# Designing a minibinder for ribosomal protein bS6

The binder covers a sheet of strands on small ribosomal subunit protein bS6 from Erythrobacteraceae. This surface offers nonpolar and aromatic side chains, a strand edge available for hydrogen bonding, and a neighbouring acidic loop.

Target sequence: MAHYEHVFLARQDLSQAQVDALAASATEIIEANDGKVTKTETWGLKNLAYKIDRNRKAHFVMLNIEGPGSVVAELERQTRINEDVIRYMTIRMDEPEEGPSVMMRKNDRDRKKRSDREERS

The starting binder is a mostly helical, 94-residue protein: QDYRSPEFRLALLTLFQDPDMRKELKKLAREKLKDKYAEEIVKAFGGNTIAESALKKYGKALENLAKEVLKAESKEEAKKALKKFVESLKKILQ

Predicted complex (target, then binder):
């Protein structure tokens, strides 16, 4: 039993509903292959350092996975042929990360600041 | 022990997920490092899965790489950042 952080990057022109569907599809693949998704985070639409397949931005999705290495192999095989995913990377973790990632805590702080400012404006 | 800061995750994903950048890394490592160390770097960063232990071992060099990649405005500039990363590894791996 191993722990993984799998991040995939989806085309910038997708809606949030389409991005959520991609995360759900990845979860189904993992669960069908003796894996478990222990945390799902949508990091949002972020700038890329340079264009990838005509995208200047991408939707970032992170899945924490618990399972045999074969679950990651199958997930990556299906992800490689998915036209909506432009890139992905997997980190084999020494131990699972507890609670929201630093990325999610940063996103929550930024979203809260924008909401407060817009209400006063 | 959080080597997964938002900026570093984005920079590293942009770089290491690009097959062209992985190919460039392999070329630079074999060109600049002794064969033993070049092979270690290729195993660590040349594929689509990276062990967290490798991220920790090279954490400072990866931090500097991430900073340079975030400043890059083109793939060519990202390749220059990769060259600086490999050069810094020469000092670490002696």
């Amino acid at each position: 039993m191993a722990h993984y952080e799998h991040v995939f990057l989806a085309r910038q022109d997708l809606s949030q509903a389409q991005v959520d569907a991609l995360a759900a599809s990845a979860t189904e693949i993992i669960e069908a292959n003796d894996g478990k998704v222990t945390k799902t985070e949508t990091w949002g639409l972020k700038n890329l350092a340079y264009k990838i397949d005509r995208n200047r931005k991408a939707h970032f999705v992170m899945l924490n996975i618990e399972g045999p290495g074969s679950v990651v192999a199958e997930l990556e095989r299906q992800t490689r042929i998915n036209e909506d995913v432009i890139r992905y990377m997997t980190i084999r973790m020494d131990e699972p990360e507890e609670g929201p990632s630093v990325m999610m805590r940063k996103n929550d702080r930024d979203r809260k600041k924008r909401s407060d400012r817009e209400e006063r404006s | 022990q959080d080597y997964r800061s938002p900026e570093f995750r984005l920079a590293l994903l942009t770089l290491f997920q690009d097959p062209d950048m992985r190919k460039e890394l392999k070329k630079l490592a074999r060109e600049k490092l002794k064969d033993k160390y070049a092979e270690e770097i290729v195993k660590a960063f040349g594929g689509n899965t990276i062990a967290e232990s490798a991220l920790k071992k090279y954490g400072k060099a990866l931090e500097n790489l991430a900073k340079e990649v975030l400043k890059a405005e083109s793939k060519e500039e990202a390749k220059k950042a990769l060259k600086k990363f490999v050069e810094s590894l020469k000092k670490i791996l002696q």

Its first helix lies across the sheet, a short strand pairs with the sheet's edge, and helix 4 meets the acidic loop. All complexes here are computer models, so the outcomes drawn from them are predictions, not measurements. Each round changes the best binder so far, called the reference.

## Round 1

Q: What does L13V, in helix 1, do?

A: It is predicted to be neutral, so the reference stays. The shorter valine keeps target M89 but exchanges V7, W43 and F60 for L9 and R87, apparently an even trade.

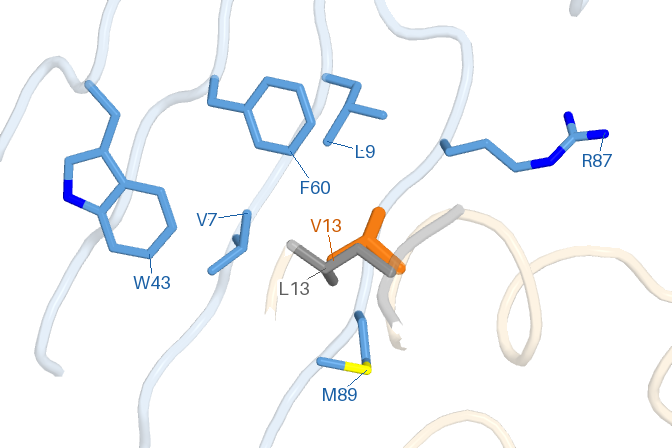
L13V near target V7, L9, W43 and M89, with the old side chain gray, the new one orange and target residues blue. Dashes in these pictures mark polar contacts in a single prediction; the text counts only contacts that most of the models share.

## Round 2

Q: How does Q17G, at the end of helix 1, fare?

A: It is expected to help and is carried forward. Glutamine rested against target R87, whereas glycine only grazes R87 and Y88. Although some contacts with target K46 and Y50 go, binder L12 gains target M89, and binder L13 gains target L9 and Y88. Removing the side chain may let the helix settle differently on the sheet.

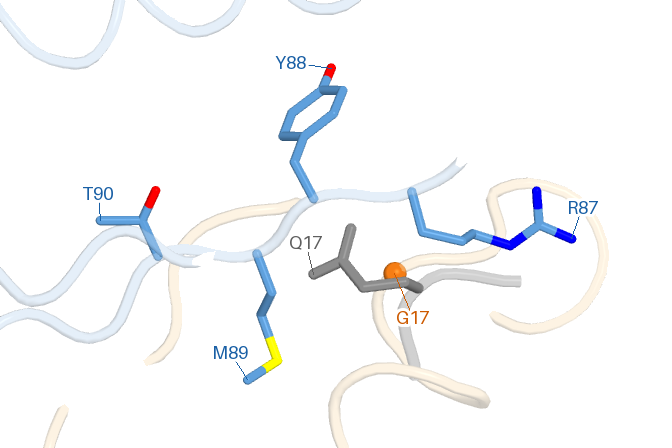
Q17G beside target R87, Y88, M89 and T90.

## Round 3

Q: What follows from G17Q/V69L, in helices 1 and 4?

A: The pair scores below the reference. Restored glutamine meets target L9, R87 and Y88, but binder L13 loses target Y88, and position 69 loses its faint contact with target A49. This fits a preference for glycine at 17, though V69L may contribute.

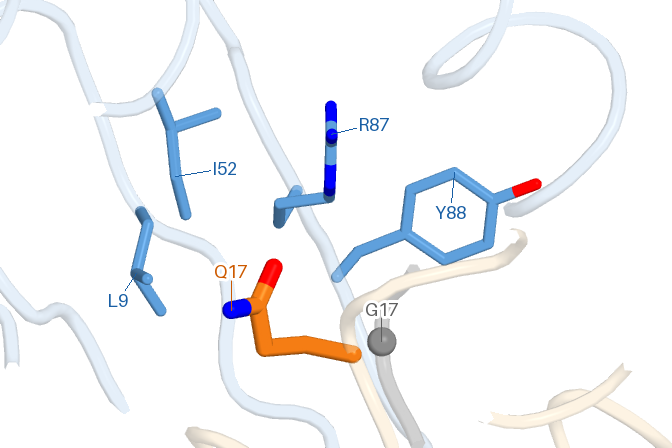
G17Q with target L9, I52, R87 and Y88.

## Round 4

Q: How does L13V/A51S/E73K, spanning helix 1, the strand and a loop, compare?

A: It is predicted to be beneficial and becomes the reference. Valine now contacts target V7, L9, R87, Y88 and M89, giving up F60. Binder S51 merely brushes target R92, as binder K73 does target A49 and Y50. L13V alone was neutral earlier, so the gain could reflect its companions or the presence of binder G17.

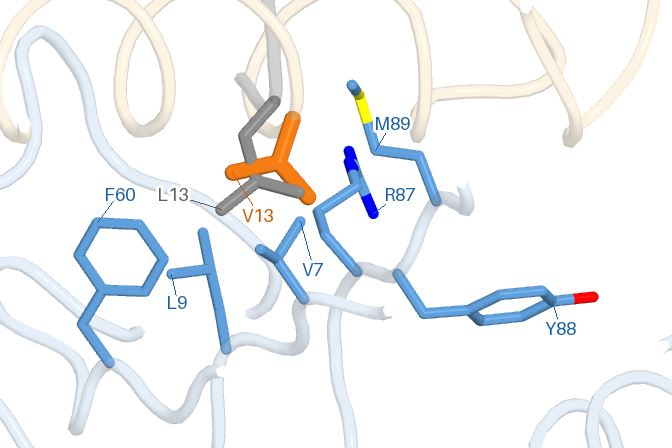
L13V among target V7, L9, F60, R87, Y88 and M89.

## Round 5

Q: What happens when I50E puts a charge on the binder's strand?

A: The change is expected to hurt. Backbone hydrogen bonds to target T90 and R92 persist, but glutamate now lies against target M89, and binder P6 loses target W43. Holding a carboxylate beside a nonpolar methionine probably carries a desolvation cost.

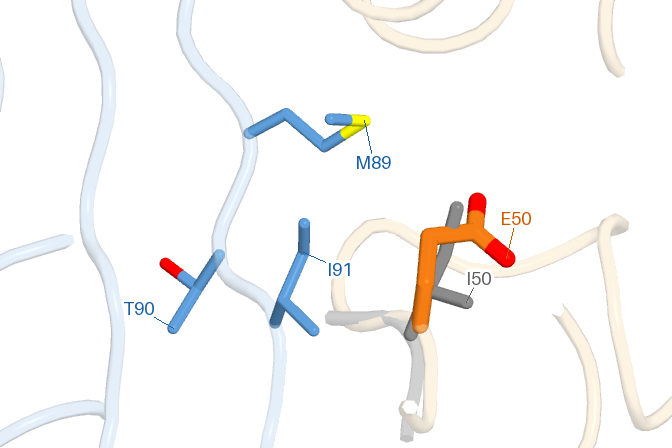
I50E alongside target M89, T90 and I91.

## Round 6

Q: What is the effect of L55I/G59R, both in helix 4?

A: This design scores above the reference and replaces it. Isoleucine meets target I91 as leucine did, and arginine finds no lasting partner. Binder I50 gains packing with target M89, while binder N48 loses a hydrogen bond to target Y88. A subtle repacking is plausible, but neither change can be credited alone.

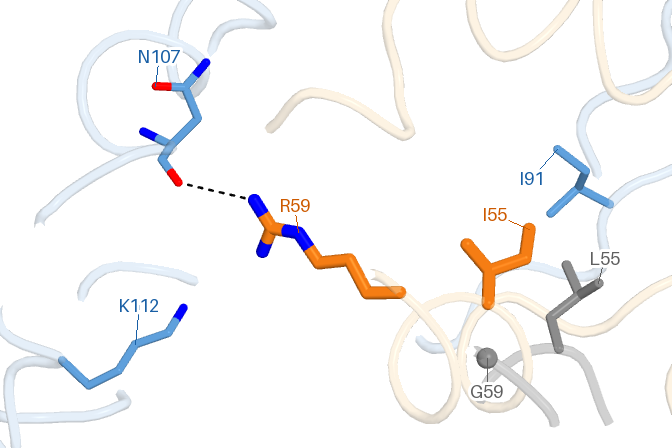
L55I/G59R with target I91, N107 and K112.

## Round 7

Q: How does R4E/E39D/E52L, in the opening loop and helices 3 and 4, turn out?

A: It is predicted to be deleterious. Binder positions 4 and 39 hold no steady contact before or after. Leucine at 52 keeps target R92 and M93 but drops glutamate's contacts with D94, and binder K56 loses its salt bridge to that aspartate. A looser hold on the acidic loop may matter, whichever change causes it.

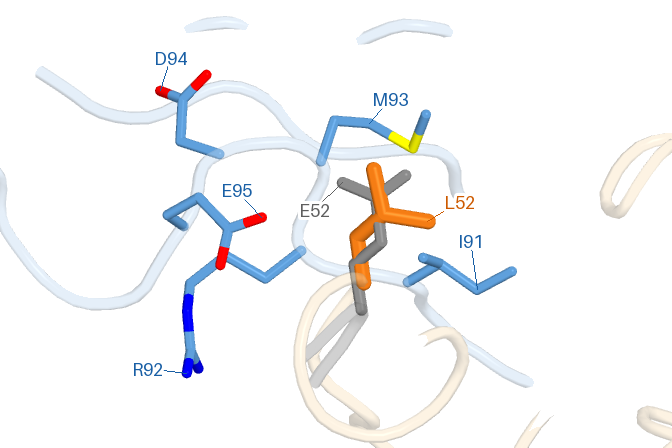
E52L near target R92, M93, D94 and E95.

## Round 8

Q: R4F/D18W/I50W places aromatic rings in two loops and the strand. What results?

A: The variant scores far below the reference. Phenylalanine reaches target I91 and M93, and binder W50 preserves the strand pairing. Binder W18 lies against target R87 and Y88 but cannot form aspartate's salt bridge to R87. Helix 1 loses packing with target E5, L9 and M89 while gaining contacts elsewhere, suggesting that the added bulk disturbs its fit.

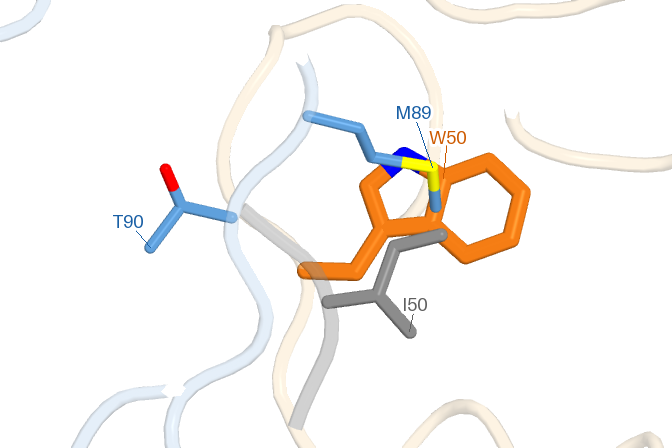
I50W beside target M89 and T90.

## Round 9

Q: What comes of shortening two helix 4 side chains with I55V/R59T?

A: Together they are expected to hurt. Valine no longer reaches target I91, and binder I50 loses target M89. Position 59 has no stable contact either way, so the shorter reach at 55 is the likelier explanation.

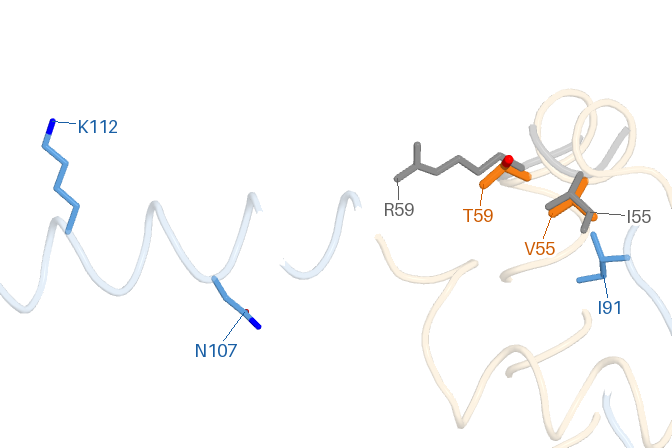
I55V/R59T with target I91, N107 and K112.

## Round 10

Q: Where does R4Y/I50W/K75R, in the opening loop, strand and helix 5, stand?

A: It scores below the reference. Tyrosine skims target M93, and tryptophan retains isoleucine's partners. Arginine, like lysine, sits against target Y50 near the positive R87. These similar contacts do not explain the decline.

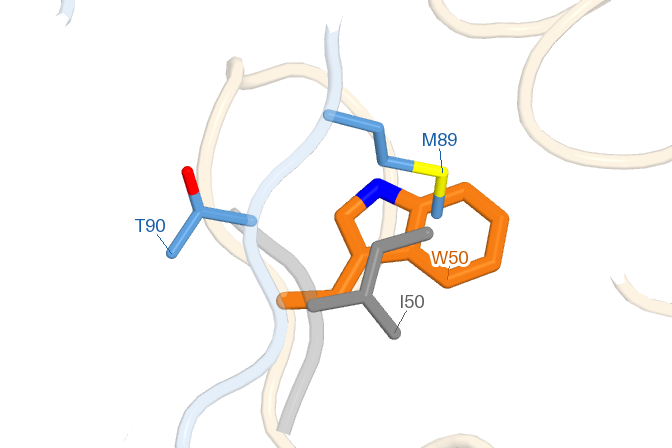
I50W next to target M89 and T90.

## Round 11

Q: What does P6F do near the start of helix 1?

A: It is predicted to be strongly deleterious. Proline rested on target W43, but with phenylalanine the binder cannot be placed reliably, so its new contacts are unknown. Compact, rigid proline suits a helix's first turn and may fit where a large ring cannot.

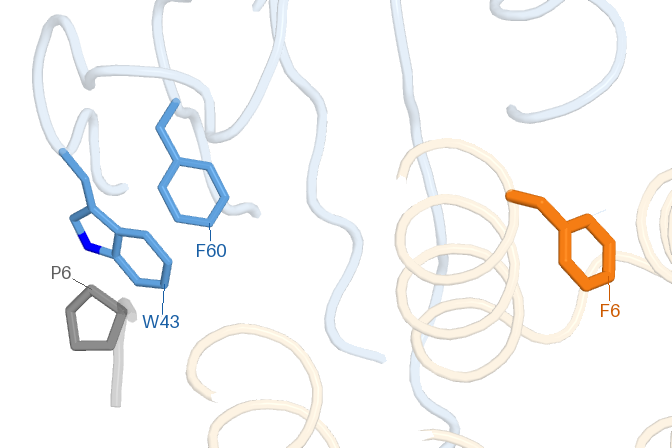
P6F laid onto the reference pose, with target W43 and F60.

## Round 12

Q: How does L10F/I55L/L70K, in helices 1 and 4, perform?

A: The combination is expected to hurt. Phenylalanine keeps target F60 but leaves L9 for L48 and A49. Leucine at 55 still meets target I91, while position 70 loses a glancing contact with target A49. Binder V13 and I50 lose target Y88 and M89 respectively, which suggests poorer seating on the sheet.

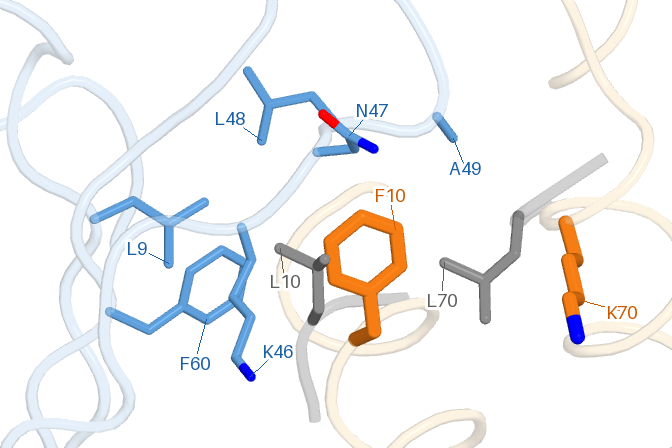
L10F/L70K with target L9, L48, A49 and F60.

## Round 13

Q: What about the two loop changes N48S/A72L?

A: They score below the reference. Serine keeps the backbone bond to target T90 and trades packing on Y88 for a hydrogen bond to E76. Position 72 remains marginal, near target A49. Packing with target E5 and M89 also disappears, and the new bond apparently fails to compensate.

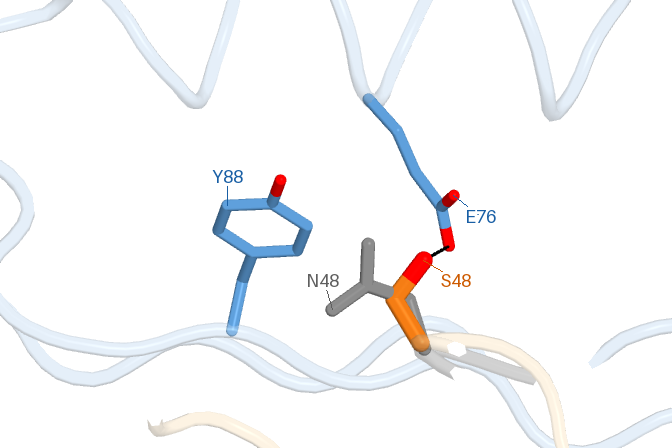
N48S with target E76 and Y88.

## Round 14

Q: How does P6V/E52K, at the starts of helices 1 and 4, fare?

A: It is expected to hurt greatly. No dependable complex emerges, so the former contacts with target W43 and R92 to D94 cannot be followed. Lysine might seem suited to an acidic loop, but its effect is not isolated. The resemblance to round 11 points to the lost proline as a possible cause.

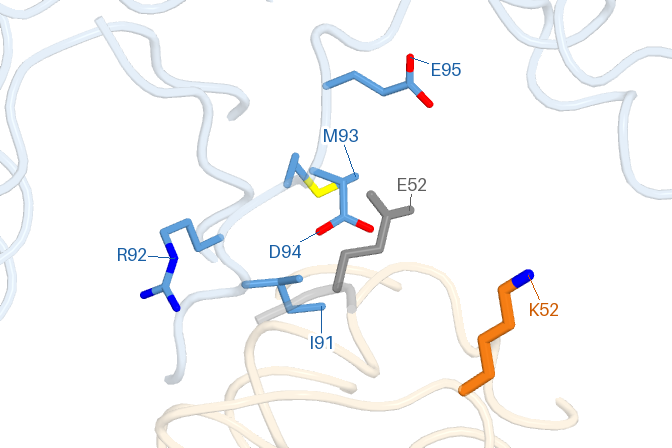
E52K laid onto the reference pose, near target R92, M93, D94 and E95.

## Round 15

Q: What does E52L/K67E, within helix 4, bring?

A: The pair is predicted to be beneficial and gives a new reference. Leucine keeps the backbone bond to target R92, lies against M93 and E97, and bonds through its backbone to D94. Binder S53 gains target D94 and E95, and binder K56 moves its salt bridge to E95. Removing a negative charge beside the acidic loop may help. Yet E52L also appeared in round 7, so its companions matter, even though binder E67 makes no regular contact.

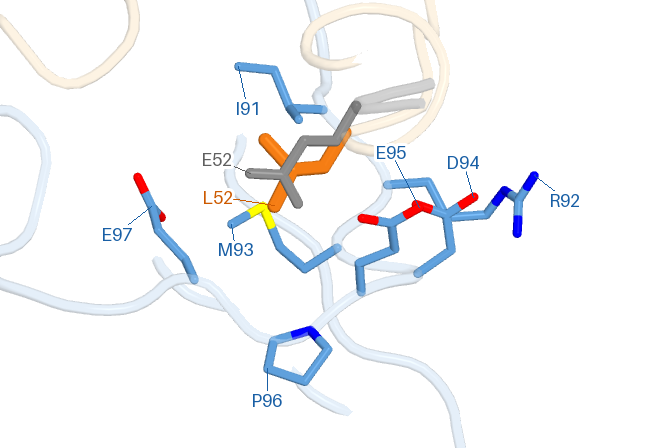
E52L along target residues I91 to E97.

## Round 16

Q: What is the result of R9M/L10A, in helix 1?

A: It scores far below the reference. Methionine contacts target W43 and I91 but forfeits arginine's salt bridges to E5 and E97. Alanine touches target F60 in place of L9, and the whole binder shifts. Together, the original charged and nonpolar side chains probably hold the helix in position.

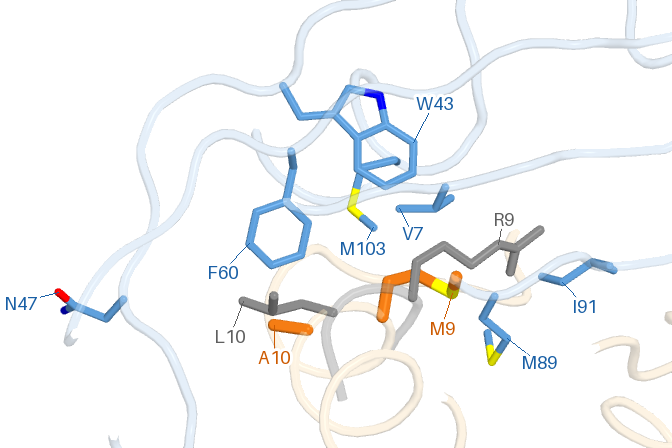
R9M/L10A with target V7, W43, F60, M89 and I91.

## What this target wants

The best design comes from round 15. It carries L13V/Q17G/A51S/E52L/L55I/G59R/K67E/E73K, scores far above the start and has a confidently modelled interface.

Final sequence: QDYRSPEFRLALVTLFGDPDMRKELKKLAREKLKDKYAEEIVKAFGGNTISLSAIKKYRKALENLAEEVLKAKSKEEAKKALKKFVESLKKILQ

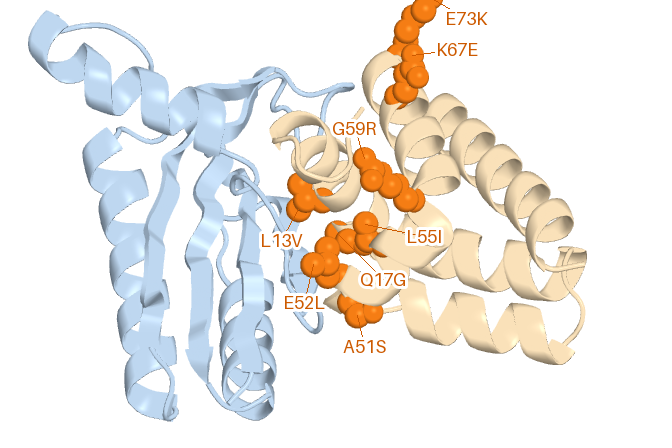
The final complex, with the target pale blue, the binder pale orange and side chains that differ from the start as orange spheres.

On the binder's first helix, the predictions favor proline at 6 against target W43 and arginine at 9 paired with target E5 and E97. Aliphatic side chains at 10, 12 and 13 cover the target patch around V7, L9 and M89. Glycine is preferred at 17, followed by an aspartate that pairs with target R87.

Along the sheet's edge, binder positions 48, 50 and 52 bond to the backbone of target T90 and R92. The favored side chains there are asparagine, isoleucine and, depending on accompanying changes, leucine. Isoleucine at 55 reaches target I91, while binder S53 and K56 supply polar partners for the acidic loop.

The predictions argue against replacing the proline at 6 or putting glutamate at 50. On evidence from combined changes, they also disfavor tryptophan at 18 or 50, valine at 55, and giving up the arginine and leucine at 9 and 10.